Biochemist: The target is putative ripening-related protein 7, from Spermatophyta: MTVNGFKRGEDGGGAASCDGRFHSDDDLIVALSSRWYAGGKRCGKAIRITAESGRTVRARVVDECDSKGGCRNNIVDSSRAVWKALGLHTDVGEVHITWSDA

The starting antibody Fv, numbered sequentially along each chain, is: VH: EVQLVESGGGLVQPGGSLRLSCAASEITISDYAMRWVRQAPGKGLEWVSDIYIGGVTDYADSVKGRFSISRDNSKNTMYLQMSDLRAEDTAVYYCARDDMERPRLSDVWGQGTTVTVSS VL: DIQMTQSPASLSASVGDRVTISCQASQDIIKYLNWYQHKPGRAPKLLIFDASSLQTGVPSRFSGSGSGTHFTLTISSLQPEDIATYYCLQTLIISGTFGGGTKVEIK

Structural biologist: Every structure and binding effect here is computed, and none is measured.

Biochemist: What does L:Tyr32Phe do in the light chain's CDR-L1?

Structural biologist: It brings a large predicted loss. The tyrosine rests against the target's Leu28 and hydrogen-bonds to the backbone of Asp26 and Leu28 (target residues carry no chain prefix). The variant cannot be placed reliably, and since phenylalanine lacks only the hydroxyl, those bonds probably matter.

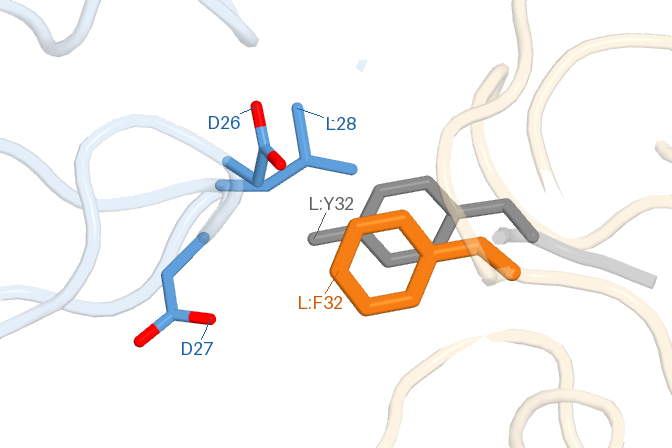
L:Tyr32Phe overlaid on the baseline pose near Asp26, Asp27 and Leu28, with the old side chain gray, the new orange and target residues blue. Here and below, any dashes link polar atoms that lie close in one sampled model; the discussion ignores those that don't recur across predictions.

Biochemist: And L:Ile94Val, in CDR-L3?

Structural biologist: It outperforms in silico and becomes the baseline. Valine gives up isoleucine's contact with Arg48 but keeps the backbone hydrogen bond to Thr56 and the packing against Thr56, Val57 and Arg58. The smaller branched side chain may fit this strand more comfortably.

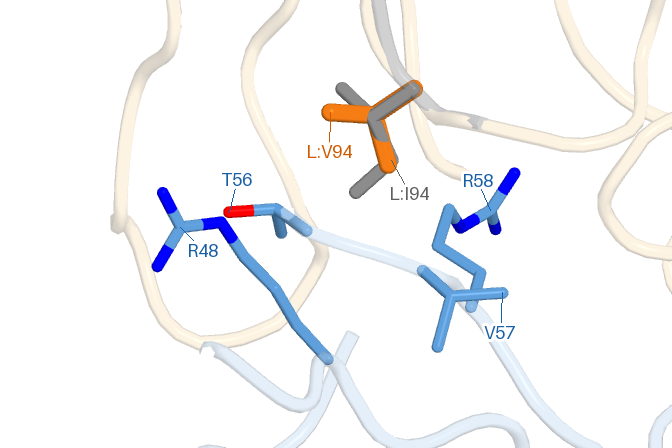
L:Ile94Val beside Arg48, Thr56, Val57 and Arg58.

Biochemist: What about H:Gly54Asp with L:Leu92Gly?

Structural biologist: The predicted loss is large, with no dependable pose. H:Gly54, in the heavy chain's CDR-H2, grazes Asp101, which could repel an aspartate. Glycine at L:92 removes the side chain that lies against Ala85. Either could be responsible.

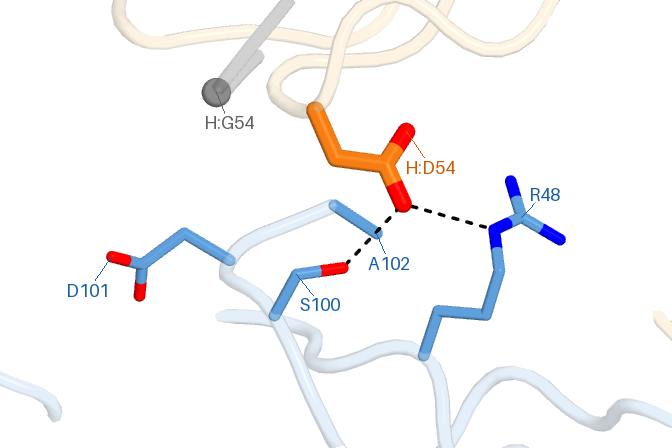
H:Gly54Asp near Arg48, Ser100, Asp101 and Ala102.

Biochemist: How does L:Tyr32Val fare?

Structural biologist: It underperforms badly in silico, and its placement is uncertain. Valine has neither the ring that covers Leu28 nor a hydroxyl for the target's backbone, which probably explains the result.

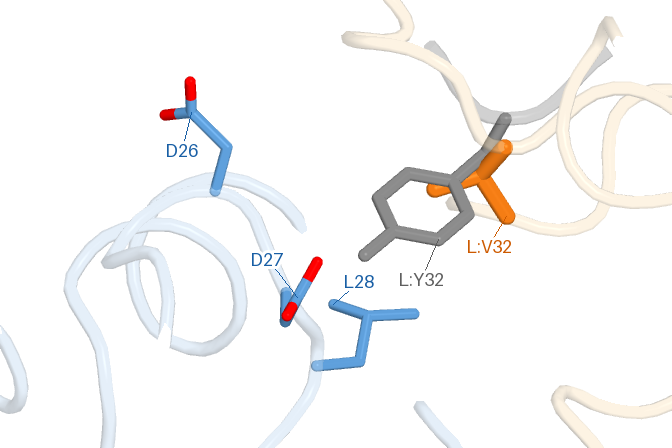
L:Tyr32Val beside Asp26, Asp27 and Leu28.

Biochemist: Take L:Asp28Glu together with L:Tyr32Pro.

Structural biologist: That gives a large predicted loss and no trustworthy pose. Glutamate keeps the charge that pairs L:Asp28 with Lys84, but is longer. Proline cannot supply the tyrosine's hydrogen bonds and may distort CDR-L1. Earlier variants make it the likelier cause, though neither substitution is isolated.

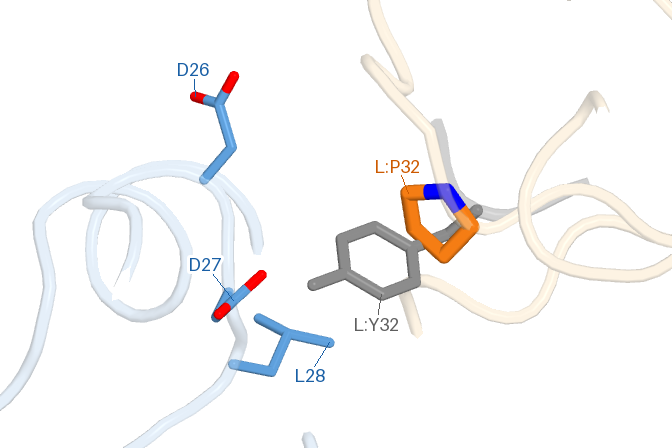
L:Tyr32Pro overlaid on the baseline pose near Asp26, Asp27 and Leu28.

Biochemist: What happens with H:Val56Asn and H:Arg102Trp?

Structural biologist: A predicted gain makes this the baseline. Asparagine keeps valine's packing against Arg48 and adds a hydrogen bond to Ser100. In CDR-H3, tryptophan lies against Arg60, whereas arginine had no stable contact. Aromatic rings often suit arginine neighbours, but either substitution could account for the gain.

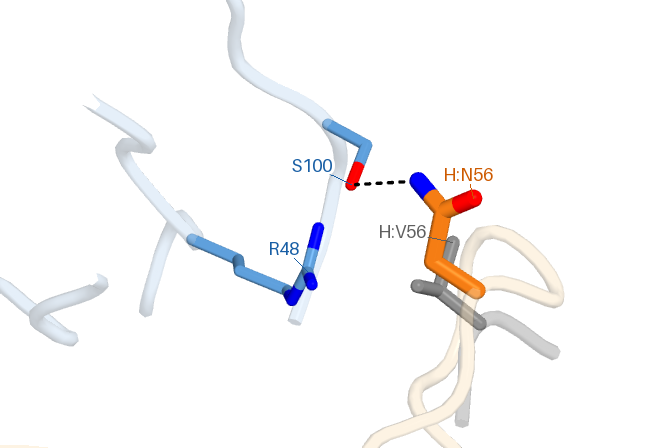
H:Val56Asn beside Arg48 and Ser100.

Biochemist: And H:Pro103Gln with L:Gln27Glu?

Structural biologist: The pair outperforms in silico, and both substitutions carry forward. At L:27, a hydrogen bond to Arg55 becomes a salt bridge. H:Gln103 just brushes Arg60, where proline had no lasting contact, while H:Trp102 loses its packing there. The charge pairing is a plausible explanation, but is not tested alone.

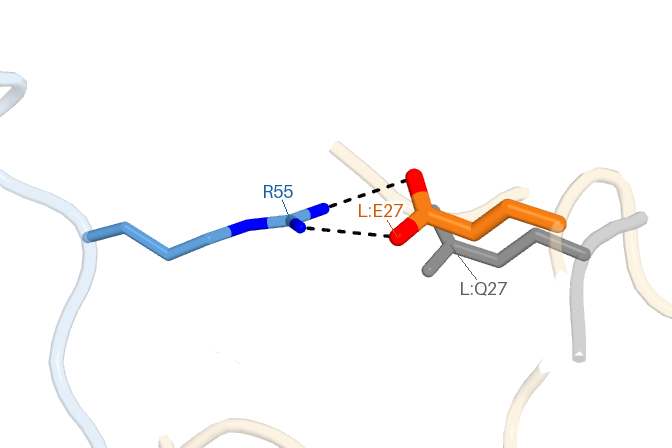
L:Gln27Glu beside Arg55.

Biochemist: What comes of L:Glu27Asp plus L:Val94Ser?

Structural biologist: A predicted loss. Aspartate loses the Arg55 salt bridge, perhaps because it is too short. Serine keeps the backbone bond to Thr56 but not valine's packing along that strand, and H:Asn56 stops packing against Arg48. Their shares of the loss cannot be separated.

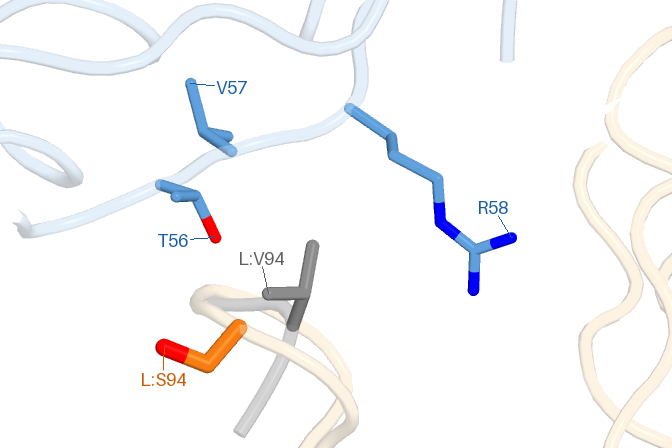
L:Val94Ser beside Thr56, Val57 and Arg58.

Biochemist: How about H:Tyr52Asp with L:Tyr32Trp?

Structural biologist: This variant underperforms heavily in silico. H:Tyr52 lies against Arg48, Arg58 and Ala102; aspartate keeps only Ala102 of that packing and forms a salt bridge with Arg48. Tryptophan packs against Asp27 and Leu28 and bonds to Asp26's backbone, but no longer to Leu28's. Elsewhere, H:Asp50 pairs with Arg58 and L:Ile93 meets Ala85. The new contacts apparently cannot replace what the tyrosines provide.

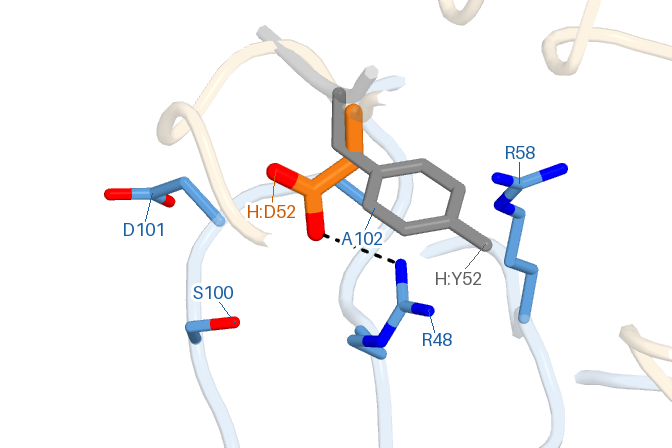
H:Tyr52Asp among Arg48, Arg58, Ser100, Asp101 and Ala102.

Biochemist: What does L:Tyr32Asp do alone?

Structural biologist: The predicted loss is large, and no convincing pose emerges. Aspartate probably cannot reproduce the tyrosine's backbone bonds or cover Leu28, and it would put negative charge near the target's Asp26 and Asp27.

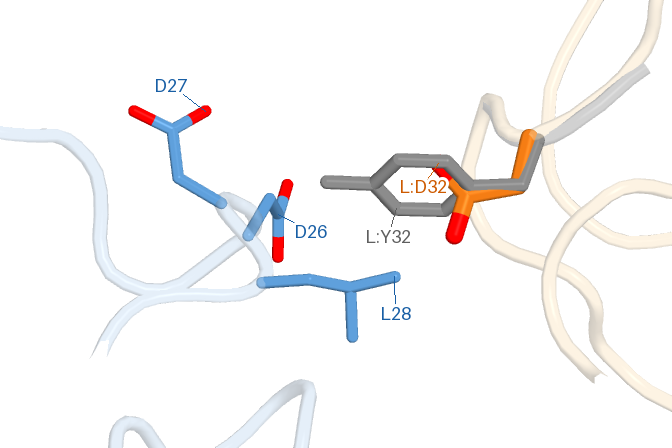
L:Tyr32Asp overlaid on the baseline pose near Asp26, Asp27 and Leu28.

Biochemist: And H:Gln103Val with L:Ile30Lys?

Structural biologist: They underperform by a wide margin in silico. Valine, like glutamine, only skims Arg60. L:Ile30 nestles against Asp26, Ala81 and Lys84; lysine keeps Ala81 and forms a salt bridge with Asp26, but sits close to the positive Lys84. That repulsion may contribute, although H:Asn56 also loses its Arg48 packing.

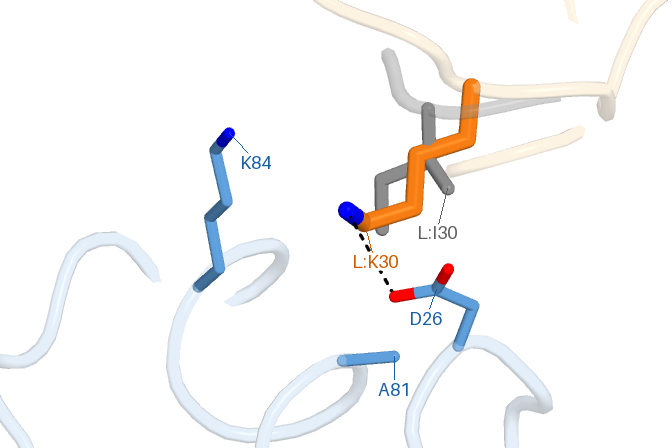
L:Ile30Lys among Asp26, Ala81 and Lys84.

Biochemist: Suppose H:Asp50Leu accompanies L:Tyr32Asp.

Structural biologist: The result is a large predicted loss without a reliable pose. H:Asp50 has only marginal contact with Arg58. Since L:Tyr32Asp causes such a loss by itself, we learn little about the leucine.

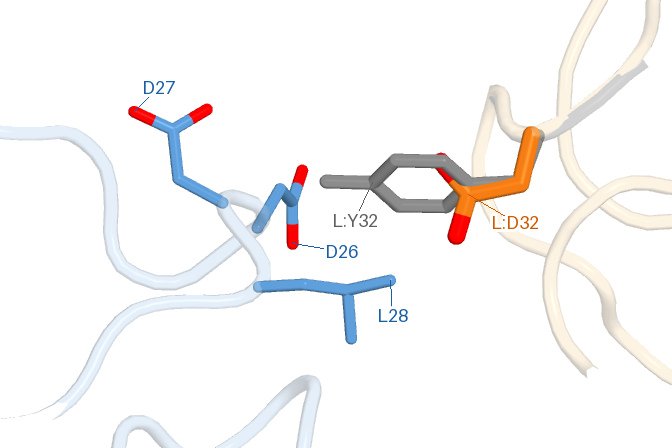
L:Tyr32Asp from this paired variant, overlaid on the baseline pose near Asp26, Asp27 and Leu28.

Biochemist: What about H:Gln103Met and L:Ile93Gln?

Structural biologist: Together they underperform in silico. Methionine loses the faint Arg60 contact. At L:93, glutamine trades isoleucine's packing against Arg55 for a hydrogen bond to Ala85's backbone, and H:Asn56 loses its Arg48 packing. The new bond may not repay those losses.

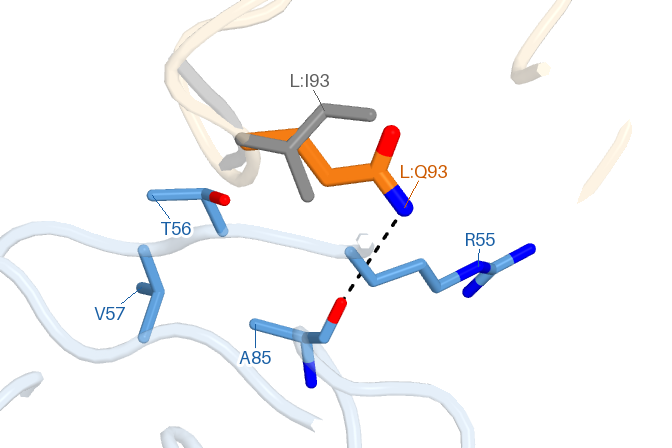
L:Ile93Gln near Arg55, Thr56, Val57 and Ala85.

Biochemist: How do H:Ser106Thr and L:Leu92Ile fare?

Structural biologist: Predicted binding is essentially unchanged, so the baseline stays. Neither serine nor threonine at H:106 steadily touches the target, and isoleucine sits against Ala85 as leucine does, consistent with their similar size and chemistry.

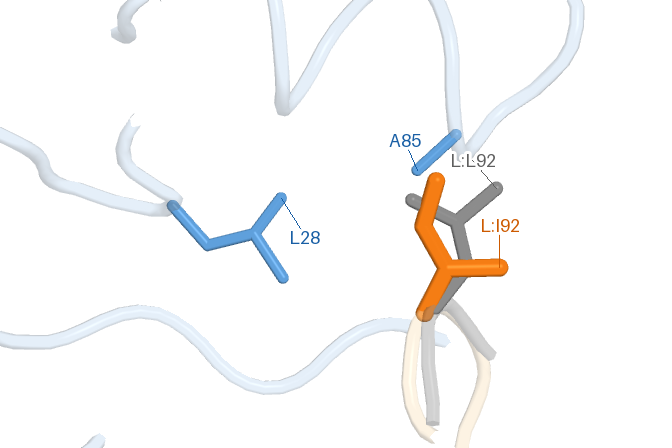
L:Leu92Ile beside Leu28 and Ala85.

Biochemist: And L:Asp28Gln with L:Leu92Trp?

Structural biologist: There is a predicted loss. Glutamine still touches Lys84 but cannot keep the salt bridge. Tryptophan extends beyond Ala85 to Leu28, Ala81 and Lys84, and L:Ile93 gains contact with Ala85. However, L:Ile30 loses Ala81 and Lys84, and L:Val94 loses Arg58. The bulky ring may displace its neighbours, or the missing charge may matter more.

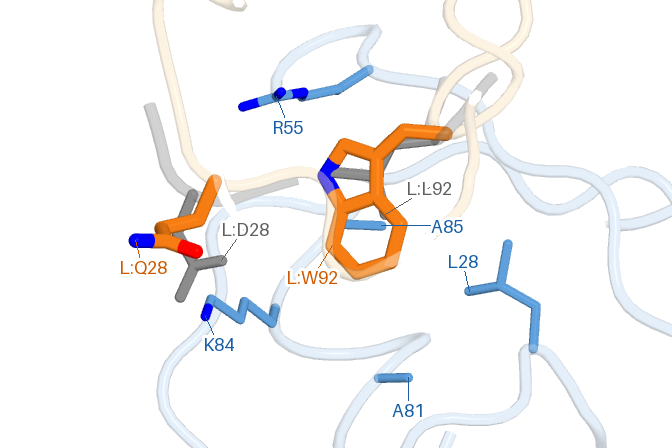
L:Leu92Trp and L:Asp28Gln near Leu28, Arg55, Ala81, Lys84 and Ala85.

Biochemist: Which design is best overall?

Structural biologist: The one carrying H:Val56Asn, H:Arg102Trp, H:Pro103Gln, L:Gln27Glu and L:Ile94Val. It shows a large predicted gain over the start, with a confidently modelled interface. Its sequence is: VH: EVQLVESGGGLVQPGGSLRLSCAASEITISDYAMRWVRQAPGKGLEWVSDIYIGGNTDYADSVKGRFSISRDNSKNTMYLQMSDLRAEDTAVYYCARDDMEWQRLSDVWGQGTTVTVSS VL: DIQMTQSPASLSASVGDRVTISCQASEDIIKYLNWYQHKPGRAPKLLIFDASSLQTGVPSRFSGSGSGTHFTLTISSLQPEDIATYYCLQTLIVSGTFGGGTKVEIK

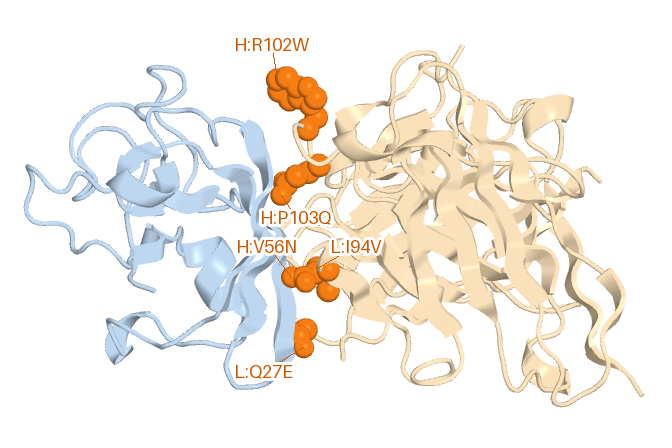
The final complex, with the target pale blue, the binder pale orange and side chains that differ from the start as orange spheres.

Biochemist: So what does this target want from a binder?

Structural biologist: The predictions favor keeping L:Tyr32, with its ring against Leu28 and its hydroxyl bonded to the target's backbone. They favor complementary charges: L:Glu27 for Arg55, L:Asp28 for Lys84, L:Lys31 for Asp27, H:Asp58 for Arg48 and H:Asp98 for Arg58, though none is tested alone.

Modest hydrophobic side chains seem to suit the packing sites: valine at L:94, isoleucine at L:30 and L:93, and leucine or isoleucine at L:92. In CDR-H2, the preferred model has H:Tyr52 against Arg48, Arg58 and Ala102, H:Gly54 bonded backbone to backbone with Asp101, and H:Asn56 bonded to Ser100. In CDR-H3, H:Met100 covers Ala46 and Arg58, while the roles of H:Trp102 and H:Gln103 remain unclear.

Above all, the predictions argue against replacing L:Tyr32. Paired variants also caution against shortening L:Glu27, neutralizing L:Asp28, putting glycine or tryptophan at L:92, placing like charges near Lys84 or Asp101, and trading established packing for a new polar contact.